The target is an ESAT-6-like protein from Streptomyces.

Target sequence: MSHTFEELVAKQRAADEAHDRVEQLRQNYGPPAQAQWTGTQSETYETAWRAWRDLARDLQAALSEYASDAGKPRTEIEAGVERAARSAPEAGEGGRDEGGGAEEP

Starting nanobody, numbered sequentially along the chain: QVQLVESGGGLVQAGGSLRLSCAASGFTGEIIEMNWFRRAPGKEREFVAAILSIRSSTFYTDSVQGRFTISRDHAKNTVSLQMNSLRPEDTAVYYCAALVLDPDGLQYYWGQGTRVTVSA

Folding the sequences together gives this model.
Amino acid sequence: MSHTFEELVAKQRAADEAHDRVEQLRQNYGPPAQAQWTGTQSETYETAWRAWRDLARDLQAALSEYASDAGKPRTEIEAGVERAARSAPEAGEGGRDEGGGAEEP
Amino acid sequence: QVQLVESGGGLVQAGGSLRLSCAASGFTGEIIEMNWFRRAPGKEREFVAAILSIRSSTFYTDSVQGRFTISRDHAKNTVSLQMNSLRPEDTAVYYCAALVLDPDGLQYYWGQGTRVTVSA
């Protein structure tokens, strides 16, 4: 069973959330060498980075498989998935939350 | 083993521009972010700019915001600092630094520095 576009969007959103967590930690903690991170801060940041890395790798593998199966350039698929992930999540069988979203069903 | 080599420093007049580069090599771990720091004569080393490996998110110290731009070339594993509208206060030795996730945890590596002098 190959990936669906909806699965790719979900993977993209998970990776984006993990990335946002890494960025927030970095912003809050400041520059590591200057801010003298505590051991707890370093552990927390490392854990967040590893979580993002795993999700990003999973997404990249799924994007490659989907693009191969569809016979399309990966860059084209990736762009569409990224755009859809930035839109409000689709509600089940319809767009209940589409009060101005950009995603095309 | 691990090396960070800065280049592009020099003498420039106030209002001018300069582009620094940092080539990274010998890393076995994941580079999490690349940084530029600077040390002015008689002062402590201070943070200038950072770029994260994910999404290339950038951070700047307030005094350089809008004038300096950090960027990364993934293909060449280099980081650059475009410095515009330079002021005498930007005179410093500029250091490249890398935060790396090695198997043993987070490690920080420093370059040797490149000197930037901004004349009035």

Every structure here, and the effect of every sequence change, is computed rather than measured.

The first round changes the binder's S to R at position 57 and L to K at position 101. In the prediction, this variant looks like a worse binder than the starting design, which remains the incumbent. S57 in CDR2 hydrogen-bonds to target E23, and L101 in CDR3 rests against target E46 and R50. The variant has no reliable pose, so repulsion between the new lysine and target R50 is only one possible explanation.

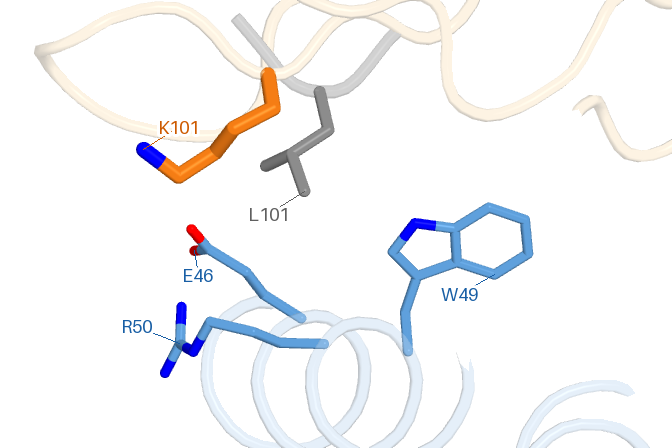
L to K at position 101 beside target E46, W49 and R50, with the old side chain gray, the new one orange and target residues blue. These views use one predicted model apiece and draw its polar contacts as dashes; the text goes by what most predictions agree on, which may be fewer bonds.

Next come I to L at position 32 and R to G at position 55. Predicted binding persists about unchanged, and the incumbent stays. In CDR1, leucine covers target Y45 and W49 just as isoleucine does. In CDR2, glycine gives up the arginine's salt bridges to target D16 and D20 and its hydrogen bond to H19, suggesting that these contribute less than their appearance implies.

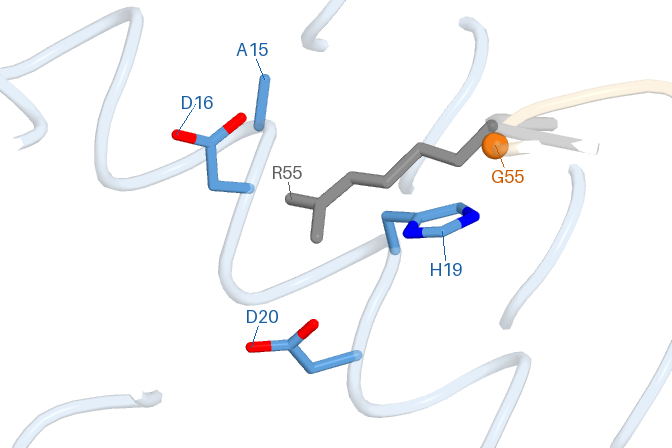
R to G at position 55, with target D16, H19 and D20.

After I to V at position 31 and L to F at position 52, computed affinity is essentially the same, so neither is kept. Position 31 in CDR1 makes no lasting contact either way. In CDR2, L52 only grazes target E23 and Y45, while the larger phenylalanine settles against E23 and R26. Binder S57 stops packing against target E23, which may offset the added contact.

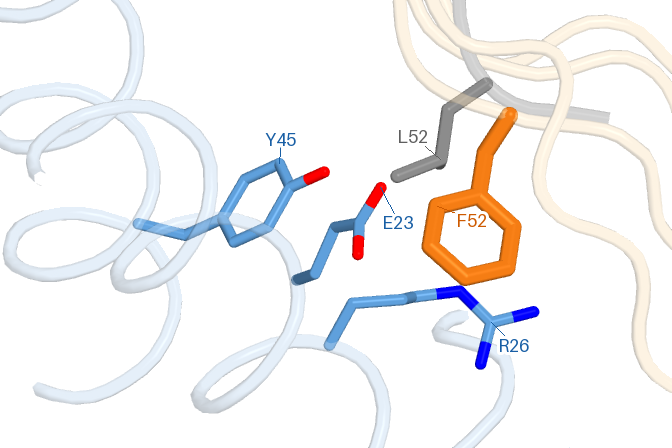
L to F at position 52, with target E23, R26 and Y45.

Pairing I to T at position 54 with G to R at position 105 makes no real difference to modelled complex formation, and the incumbent holds. I54 in CDR2 lies against target H19, W49 and W52; threonine loses W49 but adds a hydrogen bond to H19, plausibly an even trade. Position 105 in CDR3 only brushes target E46 in both forms.

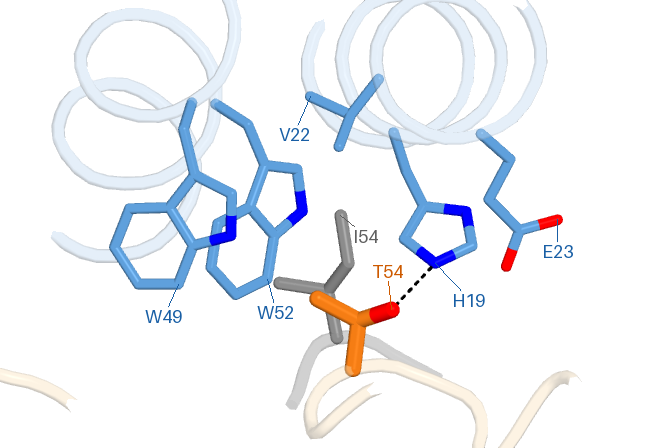
I to T at position 54, with target H19, W49 and W52.

Substituting A to L at position 50 and R to E at position 55 is expected to leave the nanobody binding less tightly, and both are dropped. A50 in CDR2 sits at the edge of target R26, and the variant cannot be placed with confidence. Leucine may crowd that spot, or glutamate may be repelled by target D16 and D20. Reversing a charge can cost more than simply removing it.

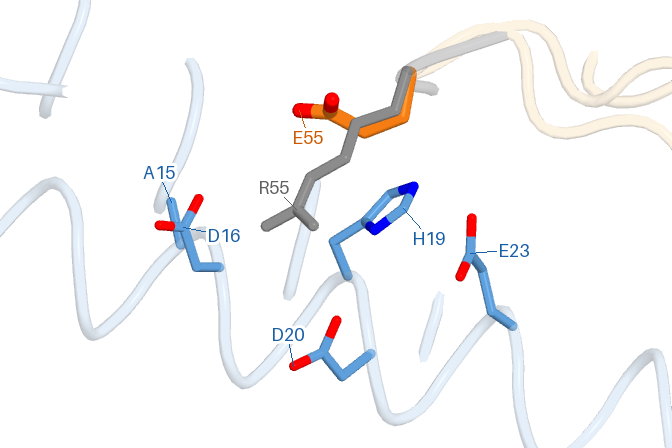
R to E at position 55, laid onto the earlier design's pose, with target D16, H19, D20 and E23.

The variant with E to Q at position 30 and E to V at position 33 is predicted to be a far worse binder than the incumbent and is discarded. These CDR1 glutamates form salt bridges, E30 with target R53 and E33 with target R26. With both charges gone, no dependable pose emerges. Pairing with those arginines seems important, though this round cannot say which matters more.

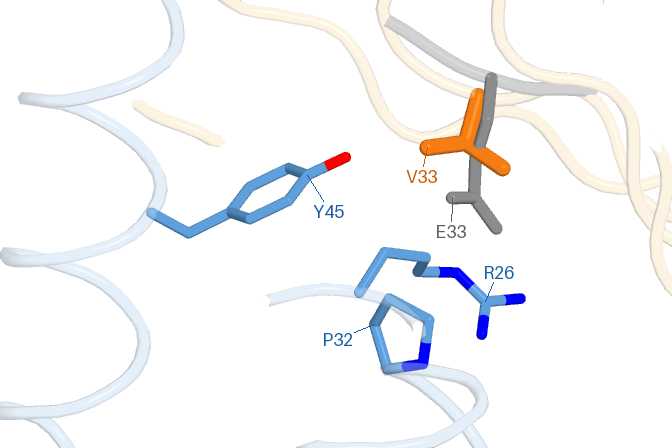
E to V at position 33, laid onto the earlier design's pose, with target R26, P32 and Y45.

With L to R at position 52 and Y to N at position 108, predicted binding deteriorates, so the incumbent stays. Y108 in CDR3 lays its ring on target P32 and A33, a surface the smaller asparagine would struggle to cover. Arginine at 52 could also bring a like charge near target R26. The variant's placement is too uncertain to separate these ideas.

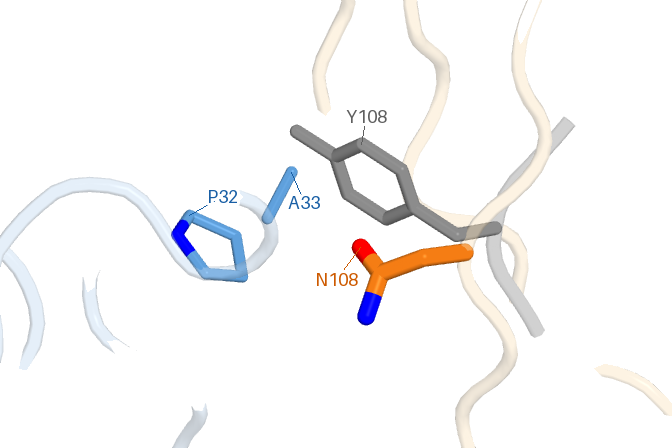
Y to N at position 108, with target P32 and A33.

Modelled affinity after E to Y at position 30 and S to G at position 57 is reduced, and neither is carried forward. Tyrosine spreads across target W49, W52 and R53 but forfeits the salt bridge to R53. Glycine loses the serine's hydrogen bond and hardly reaches target E23. The extra aromatic contact apparently fails to repay the loss of one or both polar interactions.

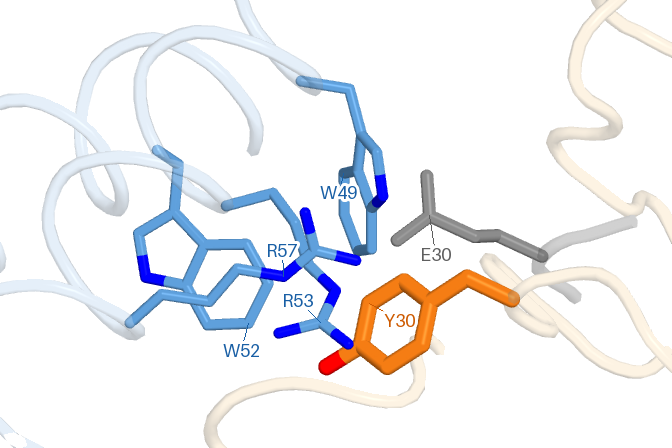
E to Y at position 30, with target W49, W52, R53 and R57.

Combining I to K at position 54 with L to P at position 106 brings a predicted loss in complex formation, leaving the incumbent in place. L106 in CDR3 normally nestles against target W37, S42 and E46. There is no trustworthy pose for the variant, but proline could distort that loop, and lysine would put a charge beside target W49 and W52.

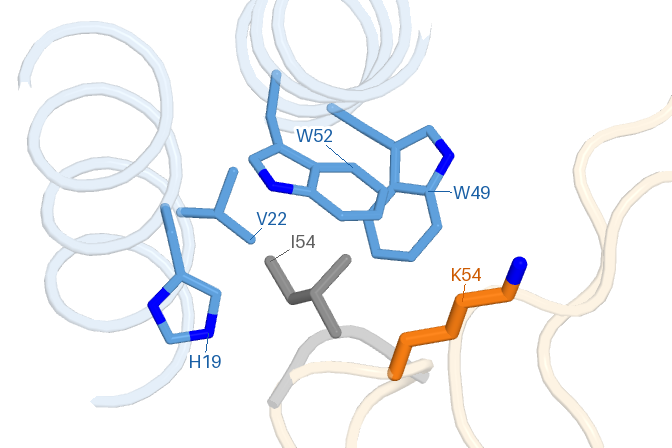
I to K at position 54, laid onto the earlier design's pose, with target H19, W49 and W52.

Changing F to E at position 59 and L to H at position 101 is expected to leave binding about as tight, and the pair is not kept. In CDR2, position 59 trades packing against target R26 and Q27 for a salt bridge to R26. H101 retains the leucine's contacts, reaches target W49 and hydrogen-bonds to E46. Losses elsewhere, including binder F47's backbone hydrogen bond to target Q34, may cancel any benefit.

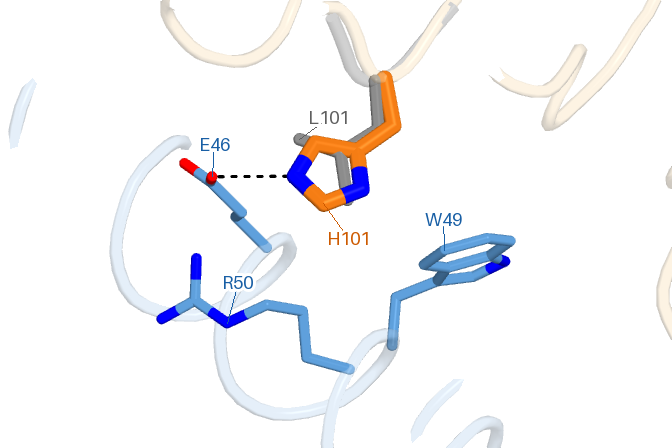
L to H at position 101, with target E46, W49 and R50.

The variant with S to T at position 57 and D to E at position 102 looks like a better binder in the prediction and becomes the incumbent. Threonine preserves the hydrogen bond and packing with target E23 while adding a methyl group. In CDR3, D102 scarcely meets target R50, whereas E102 makes a backbone hydrogen bond to it. Either could be responsible, and the gain comes despite binder L106 slipping off target S42.

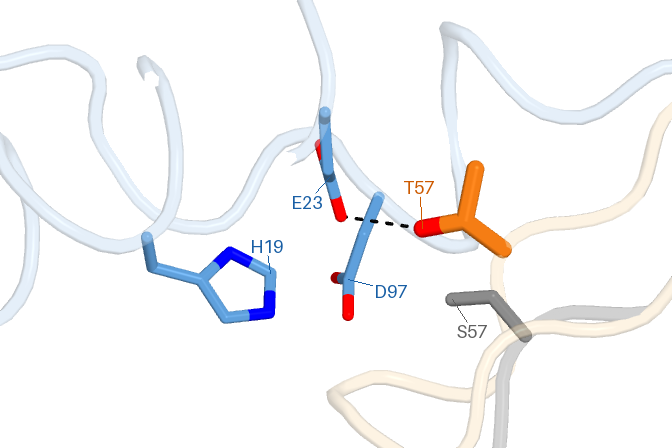
S to T at position 57, with target H19 and E23.

On this new background, I to L at position 32 and R to G at position 55 return. Predicted binding holds about steady, as does the incumbent. L32 touches target Y45 as well as W49, where I32 now touches only W49. G55 again sheds the salt bridges to target D16 and D20, without an evident net cost.

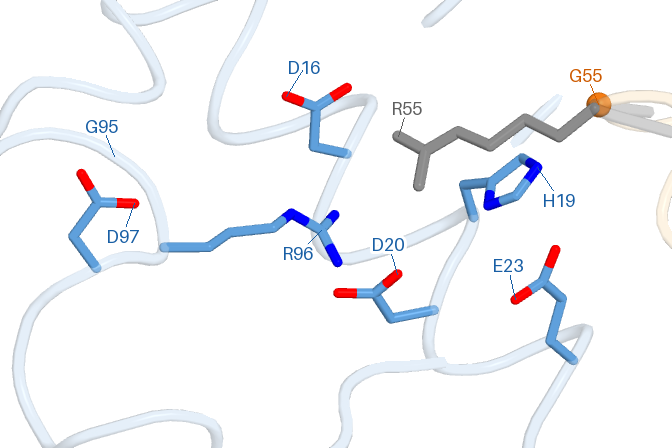
R to G at position 55, with target D16, H19, D20 and E23.

Computed affinity after P to D at position 103 and Y to F at position 108 is improved, and both CDR3 substitutions join the incumbent. Position 103 only skims target R50 before and after. Phenylalanine covers target P32 and A33 as tyrosine does, so the hydroxyl appears unnecessary. Elsewhere, binder E33 gains contact with target P32 and binder L106 regains target S42, but contacts at the substituted positions do not explain the gain.

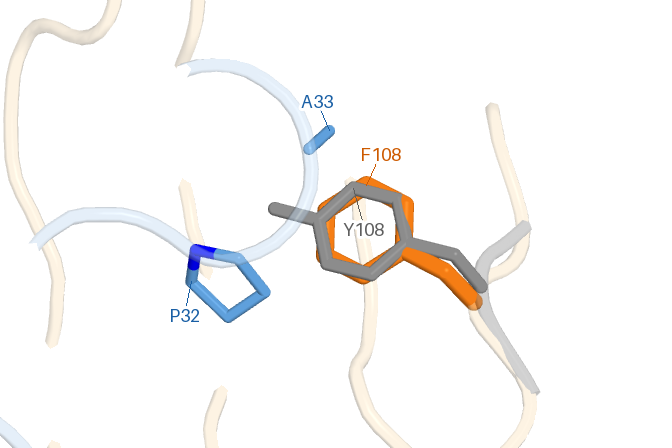
Y to F at position 108, with target P32 and A33.

For N to T at position 35 and T to I at position 57, the modelled consequence is weaker complex formation, and both are set aside. Position 35 in CDR1 loses a faint contact with target R26. Isoleucine still leans on target E23 but cannot hydrogen-bond to it, echoing the earlier setbacks without a hydroxyl at 57. Binder F47's backbone bond to target Q34 and binder R55's salt bridges to target D16 and D20 also disappear.

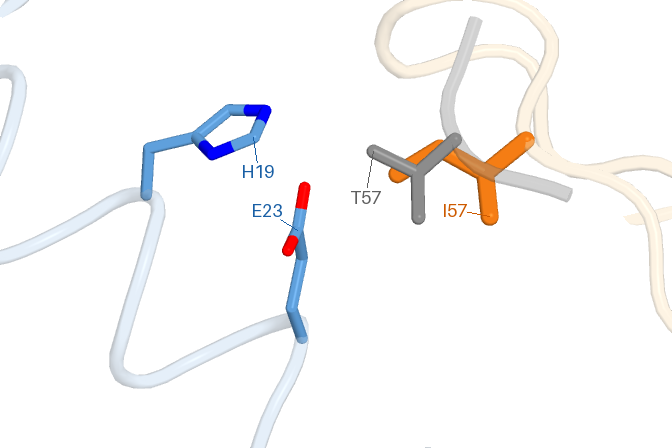
T to I at position 57, with target H19 and E23.

Together, F to D at position 59 and L to K at position 106 are expected to leave the nanobody binding far less tightly, so the incumbent stands. Both replace hydrophobic packing with a charge, F59 against target R26 and Q27, and L106 against target S42 and E46. No convincing pose results. The earlier tolerance of glutamate at 59 casts some suspicion on the lysine, although the shorter aspartate may behave differently.

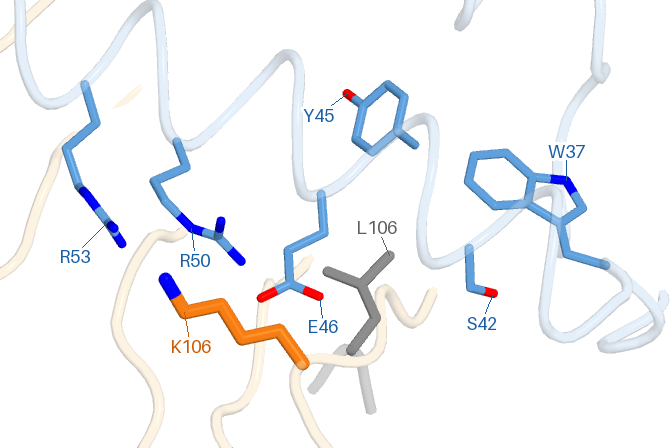
L to K at position 106, with target W37, S42, Y45 and E46.

Another round applies I to L at position 32 and R to G at position 55. The variant is predicted to bind neither better nor worse than the incumbent and is not adopted. Leucine keeps the contacts with target Y45 and W49, while glycine abandons target D16, H19 and D20 and merely grazes W52. The pair is thus neutral on three backgrounds.

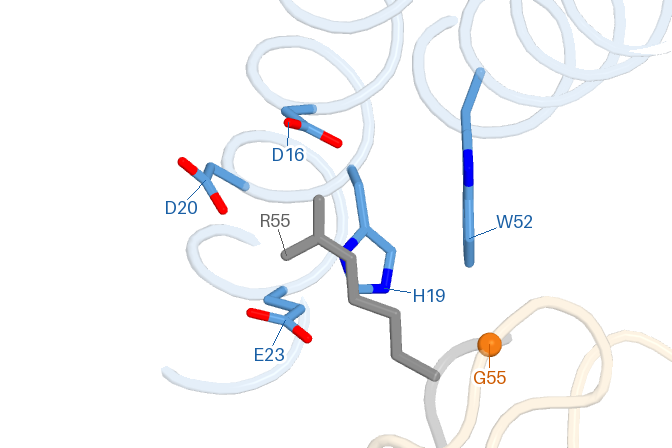
R to G at position 55, with target D16, H19, D20 and W52.

With I to F at position 54 and L to N at position 101, predicted binding improves, and the variant becomes the incumbent. F54 sits against target H19 and W52, giving up the isoleucine's contact with W49. Where L101 only packs against target E46, W49 and R50, asparagine hydrogen-bonds to both E46 and R50 while still touching W49. An amide can both donate and accept, which plausibly suits these oppositely charged neighbors. Binder R55 also gains a salt bridge to target E23, and neither substitution can take sole credit.

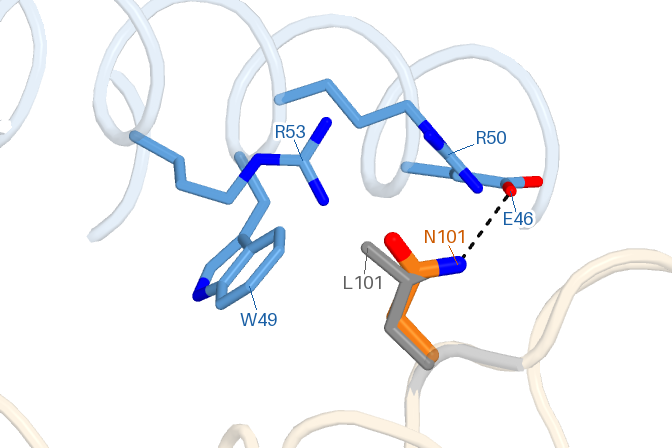
L to N at position 101, with target E46, W49 and R50.

That design is the best overall, carrying I to F at position 54, S to T at 57, L to N at 101, D to E at 102, P to D at 103 and Y to F at 108. It is predicted to bind far better than the start, with moderate confidence in the modelled interface.

Final sequence: QVQLVESGGGLVQAGGSLRLSCAASGFTGEIIEMNWFRRAPGKEREFVAAILSFRSTTFYTDSVQGRFTISRDHAKNTVSLQMNSLRPEDTAVYYCAALVNEDDGLQFYWGQGTRVTVSA

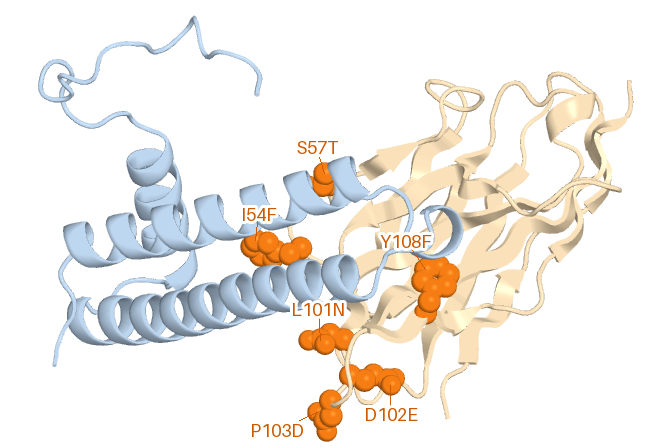
The whole final complex, with the target pale blue, the binder pale orange and side chains that differ from the start as orange spheres.

Because substitutions come in pairs, the preferences of single positions remain inferences. The predictions favor a binder that meets this target's charged helical residues with matched polar groups: glutamates at 30 and 33 for target R53 and R26, a small hydroxyl side chain at 57 for target E23, and asparagine at 101 for target E46 and R50. Acidic residues at 102 and 103, near target R50, also accompany gains.

Around these, they favor hydrophobic cover: isoleucine or leucine at 32 on target Y45 and W49, phenylalanine at 54 on target H19 and W52, leucine at 106 by target W37, and an aromatic ring at 108 on target P32 and A33. The binder's framework residues F37, F47 and W110 complete the packing along target P31 to A33, while its R55 appears dispensable, at least alongside leucine at 32.

The changes to avoid, on these predictions, are neutralizing both CDR1 glutamates, removing the hydroxyl at 57 or the ring at 108, placing an acid at 55, putting proline at 106, and introducing lysine at 54, 101 or 106.